The target was a cyclic di-GMP phosphodiesterase from Gammaproteobacteria.

Target sequence: MFSEFIFCDDAKLNEIEENIWIARNIRHAMEIGELFLVYQPIVDINTRAILGAEALCRWVSAERGIISPLKFITIAEDIGFINELGYQIIKTAMGEFRHFSQRASLKDDFLLHINVSPWQLNEPHFHERFTTIMKENGLKANSLCVEITETVIERINEHFYLNIEQLRKQGVRISIDDFGTGFVKPETFL

Starting minibinder sequence: MSVASAVLYDERGRIKQVMASVREGDYTVEVLVKRLNDERAEVIVAVIDKYGNSEMERFEIPIRR

This is the structural model for those sequences.
């Protein structure tokens, strides 16, 4: 049945092709190390003290160069890959933080911020896996902050609230809008 | 203005790649320098708007020994 024809201009066709390419290639990109983390210092605007750092995922494709984080994260959410990607990001961030903390003298209150999609929090046992990775890296819960991303999500299930509650009980800080005073969070500039 | 960055190292402890992501107003500029081999590196510069649309330049530079 050809009841619907959509005529696309060149710009729309390029967008569709890019989205399909991202969807087809993001898992392989993760497997071959094209996804990695950059870190943005979090600084108290009054004292200029470094309060922590936020881990931000980046994708540099050998084929296509720099892939927009907004685009590939959105697509990962749409195709249901964000949960797998999210655990890889958490593992990498905590492992790199462990290595960094062994080589540097960090303040007791230094926070590593990790972005977590609401889709990840809908998953059963997310808090258990997060905690397992944290303990495997010898990290204290009070050195970690989970930043829940502002992704539009139409359904939040009971696991979402359970995961948040359990992470808080372990001492992990949870944030949706929590650093409005004295902090700068660049990824919120989208 | 905000800046996020990383340095990745290869197994020999040499710099494999460096990335800086700079937010200025409604635009993000991302600069990657990636080692291709002992003699050359690739540079990628992307300008990304607030909707995720980007324009990108790629070129190679020599590495001093």
């Amino acid at each position: 049945m050809f009841s619907e024809f959509i005529f696309c201009d060149d710009a729309k066709l390029n967008e569709i092709e890019e989205n399909i390419w991202i969807a087809r290639n993001i898992r392989h990109a993760m497997e071959i190390g094209e996804l990695f983390l950059v870190y943005q210092p979090i600084v108290d605007i009054n004292t200029r003290a470094i309060l922590g750092a936020e881990a931000l995922c980046r994708w540099v494709s050998a084929e296509r160069g720099i892939i927009s984080p907004l685009k590939f994260i959105t697509i990962a959410e749409d195709i249901g890959f964000i949960n797998e990607l999210g655990y890889q990001i958490i593992k990498t961030a905590m492992g790199e933080f462990r290595h960094f903390s062994q080589r540097a003298s960090l303040k007791d209150d230094f926070l590593l911020h990790i972005n977590v999609s609401p889709w990840q929090l809908n998953e059963p046992h997310f808090h258990e896996r997060f905690t397992t990775i944290m303990k495997e890296n010898g990290l204290k819960a009070n050195s970690l902050c989970v930043e829940i991303t502002e992704t539009v999500i139409e359904r939040i299930n009971e696991h979402f609230y359970l995961n948040i509650e359990q992470l808080r009980k372990q001492g992990v800080r949870i944030s949706i809008d929590d650093f409005g005073t004295g902090f700068v969070k660049p990824e919120t500039f989208l | 203005m905000s800046v996020a960055s990383a340095v990745l190292y290869d197994e020999r402890g040499r710099i494999k790649q460096v990335m800086a992501s700079v937010r200025e107003g409604d635009y993000t500029v991302e600069v990657l320098v990636k080692r291709l081999n002992d003699e050359r590196a690739e540079v990628i510069v992307a300008v990304i708007d607030k909707y995720g649309n980007s324009e990108m330049e790629r070129f190679e530079i020599p590495i001093r020994r």

All structures and binding effects below were computed rather than measured, and are best read as plausible guesses.

## Variant 1: E30→D

Binder E30, on strand 3, formed a salt bridge with target R58 and rested against target I66. The prediction for E30→D was a probable improvement, and it became the baseline.

D30 kept the I66 contact but lost the salt bridge, and the backbone hydrogen bond from binder G52 to target S68 also disappeared. Aspartate carries the same charge on a shorter side chain, but the contacts did not explain the gain.

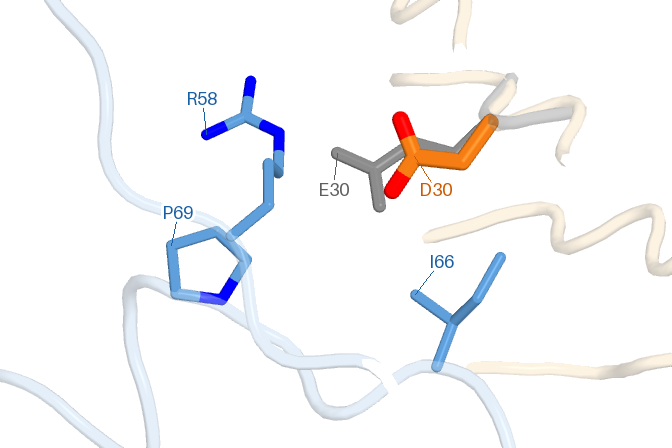
E30→D with target R58, I66 and P69, showing the old side chain in gray, the new one in orange and target residues in blue. These views use one predicted model apiece and draw its polar contacts as dashes; the description keeps to bonds found in a majority of the models.

## Variant 2: S5→Y and K50→V

Binder S5, on strand 1, shared a backbone-to-backbone hydrogen bond with target Y39, while binder K50, in a loop, grazed target L70. With both swaps, predicted association was disfavored relative to the baseline, and neither was kept.

Y5 preserved the backbone bond and added packing against target P41. V50 remained at the fringe of L70. Nothing in these contacts accounted for the decline, and the pairing left the responsible swap uncertain.

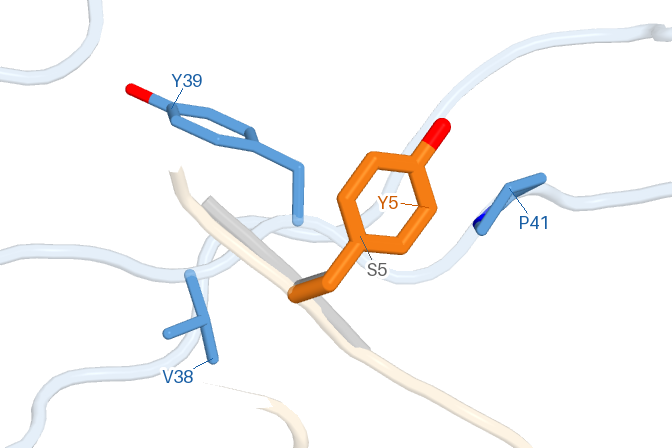
S5→Y with target V38, Y39 and P41.

## Variant 3: M56→Q

Binder M56, on strand 5, lay against target G65. The sequence containing M56→Q was predicted to bind more tightly and became the baseline.

Q56 still covered G65 and added hydrogen bonds to the backbone of target R64 and I66. The bond from binder G52 to target S68 also returned. Glutamine has roughly methionine's reach but ends in an amide, which probably suited the exposed backbone of this target loop better.

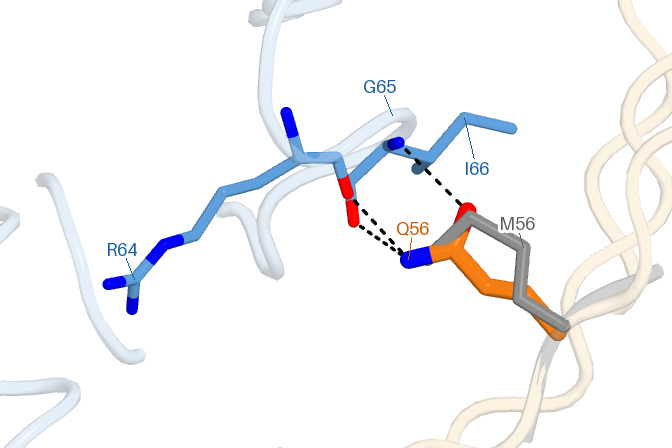
M56→Q with target R64, G65 and I66.

## Variant 4: L32→Y

Binder L32, on strand 3, touched target V60. L32→Y was modelled as a probable improvement and was carried forward.

Y32 reached both F36 and V60 of the target, and binder N53 gained a hydrogen bond to target K71. Meanwhile, binder L8 lost contact with target F36, and binder I48 and G52 lost their packing and hydrogen bond, respectively, with target S68. A broad, rigid aromatic ring may have covered the hydrophobic patch well enough to outweigh those losses.

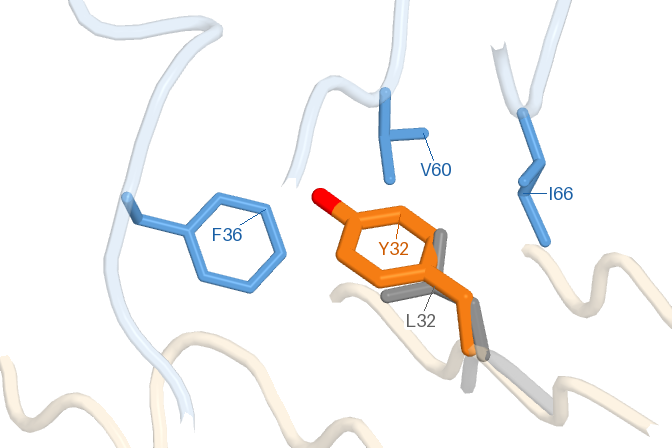
L32→Y with target F36, V60 and I66.

## Variant 5: A4→V

Binder A4, on strand 1, sat against target V38 and Q40. For the binder carrying A4→V, computed association was strongly disfavored relative to the baseline, so alanine stayed.

V4 additionally reached target L56, and binder M19 picked up target I66. However, hydrogen bonds vanished between binder S21 and target R58, and between binder Q56 and the backbone of target R64. The branched side chain probably needed more room than the site offered, shifting the binder enough to disturb polar contacts elsewhere.

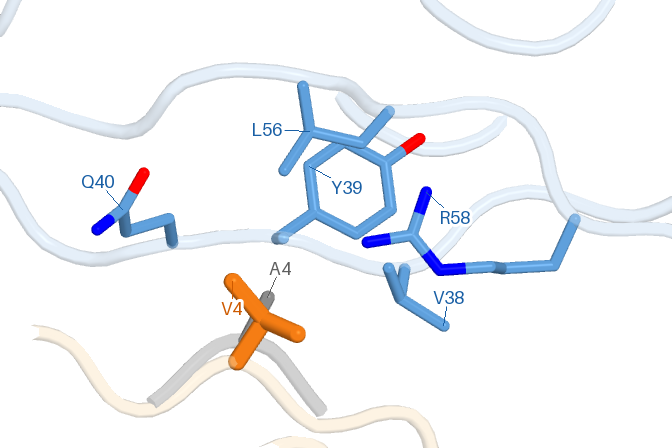
A4→V with target V38, Y39, Q40, L56 and R58.

## Variant 6: V31→I and R65→N

Neither binder V31, on strand 3, nor binder R65, at the C-terminus, had a persistent contact with the target. The sequence containing both swaps was expected to bind about as tightly as the baseline, which was retained.

I31 and N65 made no lasting contact either, consistent with both positions lying outside the interface.

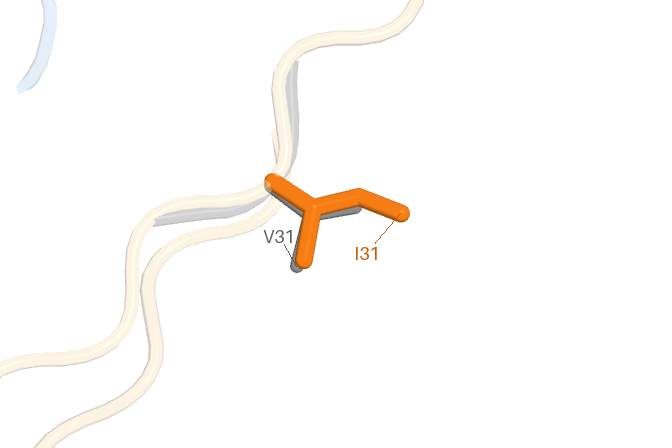
V31→I, with no target residue near enough to be drawn.

## Variant 7: Y32→W

Binder Y32 lay across target F36 and V60. Y32→W came out of the prediction as a probable wash, and tyrosine stayed.

W32 held on to V60 but not F36, while binder R58 gained a hydrogen bond to the backbone of target S61. A large aromatic face against V60 may have mattered more than the F36 contact itself, though the new bond could also have compensated.

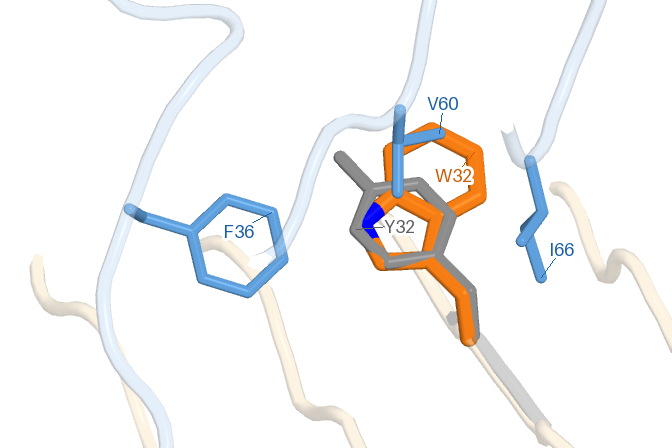
Y32→W with target F36, V60 and I66.

## Variant 8: I48→W

Binder I48, on strand 4, only brushed target I66 and S68. With I48→W, modelled association was less favorable than for the baseline, and the swap was dropped.

W48 settled against S68, but the hydrogen bond from binder N53 to target K71 was lost. The bulky indole probably gained little from a small polar partner and may have disturbed this edge of the interface.

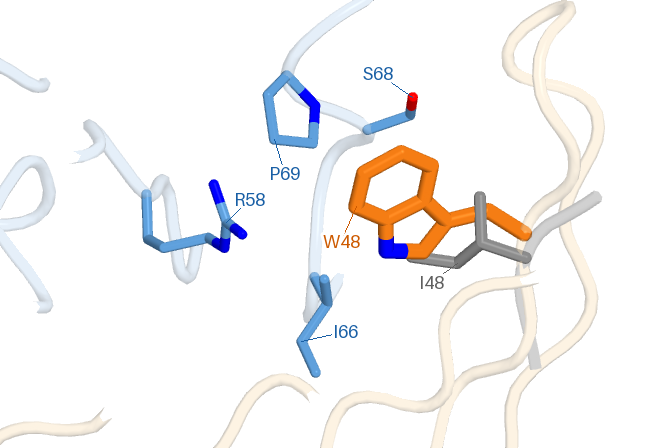
I48→W with target R58, I66, S68 and P69.

## Variant 9: A6→S and A20→V

Binder A6, on strand 1, contacted target V38, while binder A20, on strand 2, had no stable partner on the target. The sequence containing both swaps was predicted to bind more tightly, and both entered the baseline.

S6 kept the V38 contact and added a hydrogen bond to the backbone of target L37. V20 still made no lasting contact. Binder M19 gained packing with target I66 as binder D30 lost it, and binder N53 lost its bond to target K71.

Serine plausibly helped by supplying a hydroxyl with little extra bulk, while valine, which favors strands, may have steadied the binder's sheet. Neither was tested alone, so the credit could not be assigned.

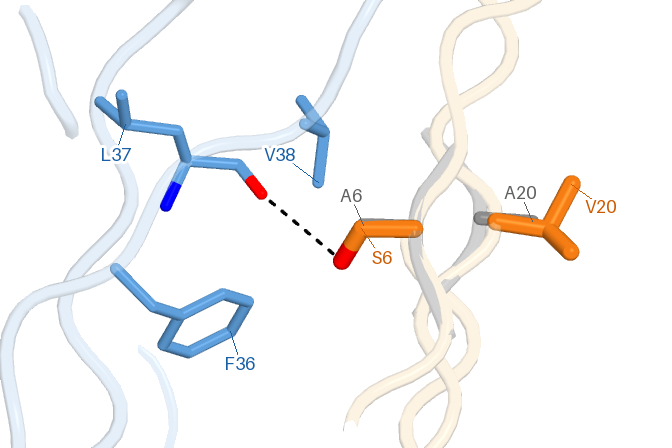
A6→S and A20→V with target F36, L37 and V38.

## Variant 10: A4→N and Q56→F

Binder A4 touched target V38 and Q40. Binder Q56 lay over target G65 and bonded to the backbone of target R64 and I66. For the binder carrying both swaps, predicted association was heavily disfavored, and the baseline stood.

The binder could not be placed reliably on the target, so no new contacts could be read. Asparagine may have crowded position 4, as valine seemed to, and phenylalanine lacks the amide that bonded to the loop. Either or both could have caused the drop.

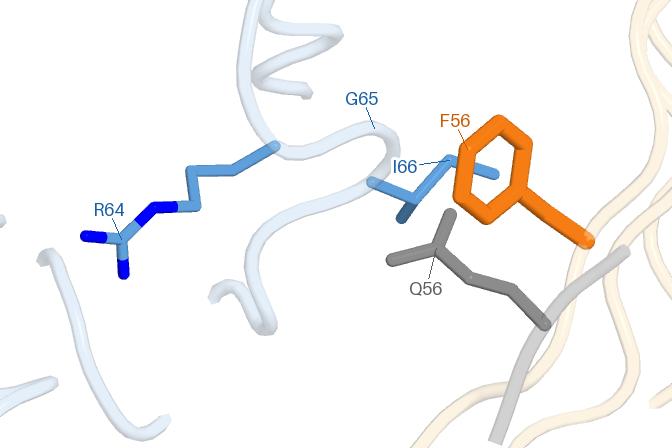
Q56→F with target R64, G65 and I66.

## Variant 11: Y32→M

The ring of binder Y32 met target F36 and V60. The sequence containing Y32→M was computed to bind far more loosely than the baseline and was set aside.

M32 touched the same residues, and binder D30 regained target I66, so the contacts alone did not explain the loss. Given the leucine and tryptophan results, the likeliest reading was that a flexible chain could not replace a flat, rigid ring here.

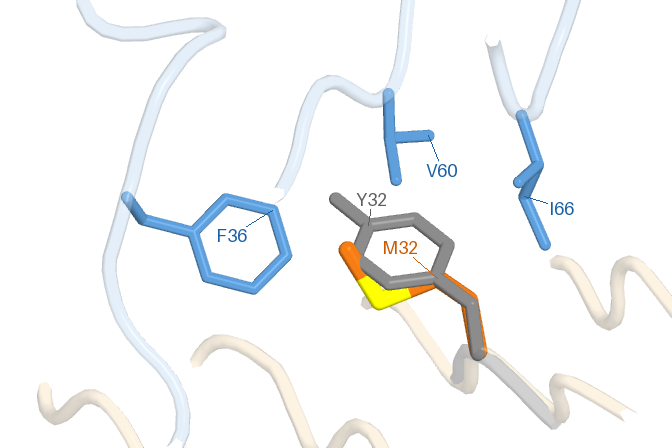
Y32→M with target F36, V60 and I66.

## Variant 12: S5→W

Binder S5 paired with target Y39 through their backbones. With S5→W, the predicted tightness of binding was essentially unchanged, and serine was kept.

W5 preserved that bond and leaned on target P41, and binder N53 regained its bond to target K71, all without evident benefit. Since a large aromatic was tolerated here, K50→V became the likelier cause of the decline in variant 2, although it was never isolated.

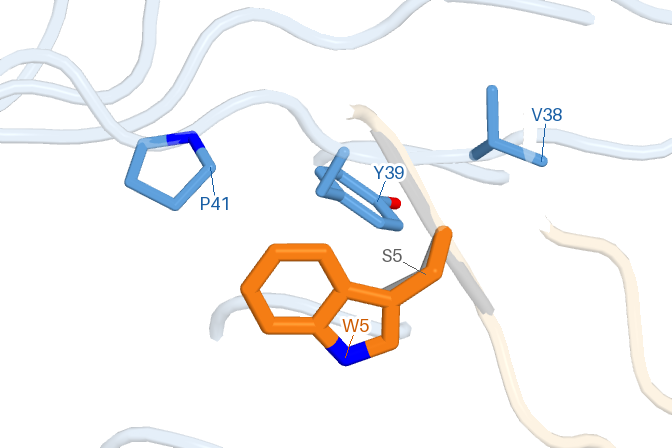
S5→W with target V38, Y39 and P41.

## Variant 13: Y51→L

Binder Y51, in a loop, made only glancing contact with target L70 and K71. The computed effect of Y51→L was a probable wash, leaving the baseline in place.

L51 skimmed the same residues. Neither side chain appeared buried enough to contribute much.

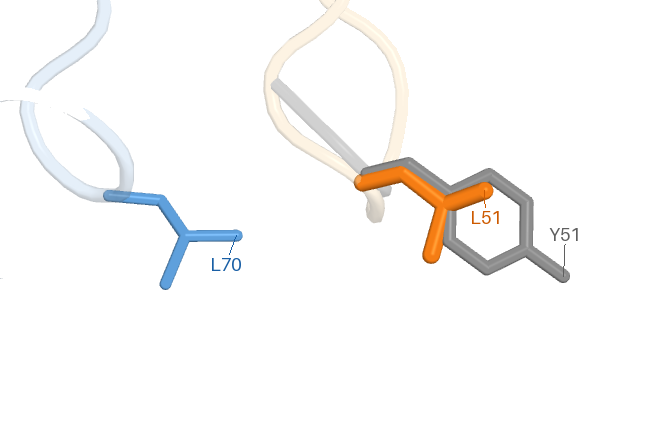
Y51→L with target L70.

## Variant 14: Y32→V and K50→L

Binder Y32 covered target F36 and V60, and binder K50 just reached target L70. For the binder carrying both swaps, modelled association was disfavored relative to the baseline, and neither was adopted.

V32 contacted target V60 and I66 but not F36, while L50 stayed marginal. Binder L8 and Q17 now met target F36, binder R58 bonded to the backbone of target E63, and binder M19 lost target I66. Losing the aromatic ring was a plausible cause. So was losing the lysine, since both variants with a hydrophobic residue at binder position 50 fared worse.

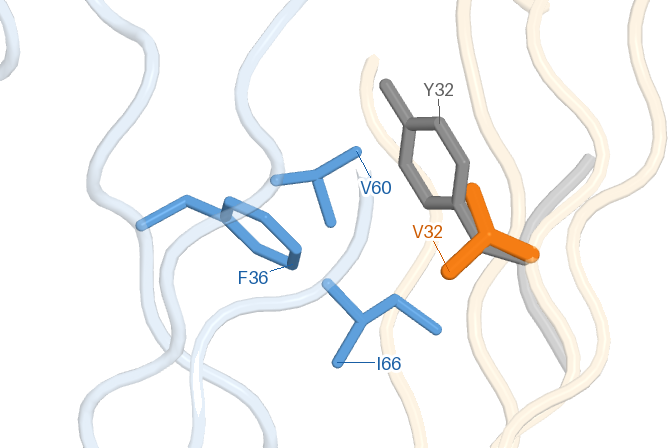
Y32→V with target F36, V60 and I66.

## Variant 15: S5→A

Binder S5 engaged target Y39 through a main-chain hydrogen bond. The sequence containing S5→A was expected to bind about as tightly as the baseline, which did not change.

A5 kept the bond, and binder L8 regained contact with target F36. Serine, tryptophan and alanine all performed alike, suggesting that this position worked mainly through its backbone.

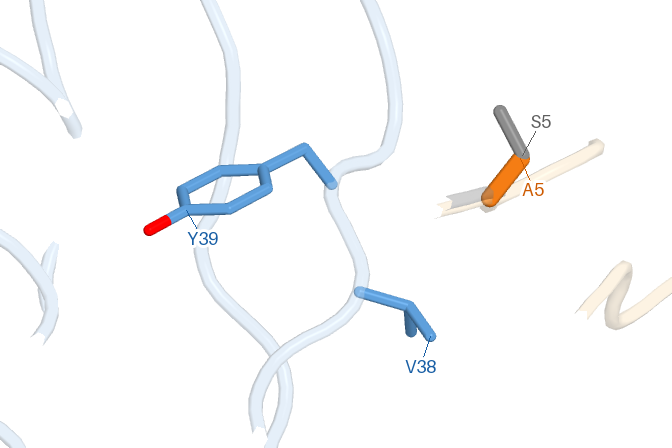
S5→A with target V38 and Y39.

## Final design

The best design was variant 9, carrying E30→D, M56→Q, L32→Y, A6→S and A20→V. Its predicted binding was far better than that of the start, and its interface was modelled with confidence.

Final sequence: MSVASSVLYDERGRIKQVMVSVREGDYTVDVYVKRLNDERAEVIVAVIDKYGNSEQERFEIPIRR

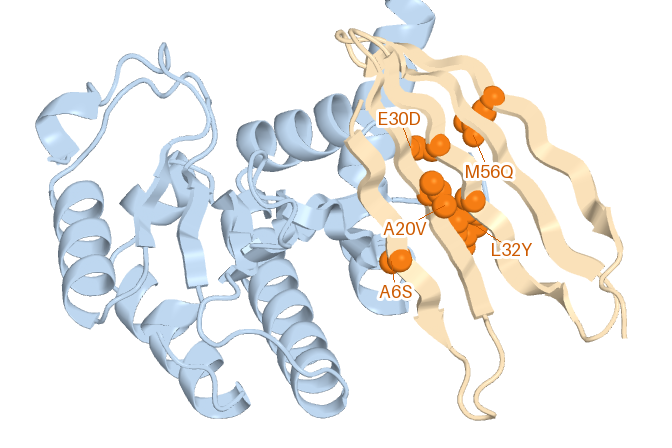
The whole final complex, with the target in pale blue, the binder in pale orange and side chains that differ from the start as orange spheres.

## What the predictions favored

The predictions favored a binder whose first strand ran along target L37 to Q40, with binder position 5 pairing to the backbone of target Y39 and binder S2 resting on Q40. Position 5 accepted small or large side chains, whereas position 4 did best as a small alanine against target V38 and Q40. Serine at position 6, bonded to the backbone of target L37, was favored together with valine at 20.

Across the binder's sheet, the preferred residues were an aromatic at 32 against target V60, a glutamine at 56 to bond with the backbone of target R64 and I66, and aspartate over glutamate at 30. Binder M19, I44 and A46 supplied hydrophobic packing around target I66, with M19 also reaching target F36, V38 and R58. Binder S21 bonded to target R58, and binder R58 to the backbone of target A62. These last five binder positions were never varied.

The predictions argued against extra bulk at binder position 4, non-aromatic residues at 32 and tryptophan at 48. Less certainly, because the evidence came from paired swaps, they also argued against phenylalanine at 56 and hydrophobic replacements for K50.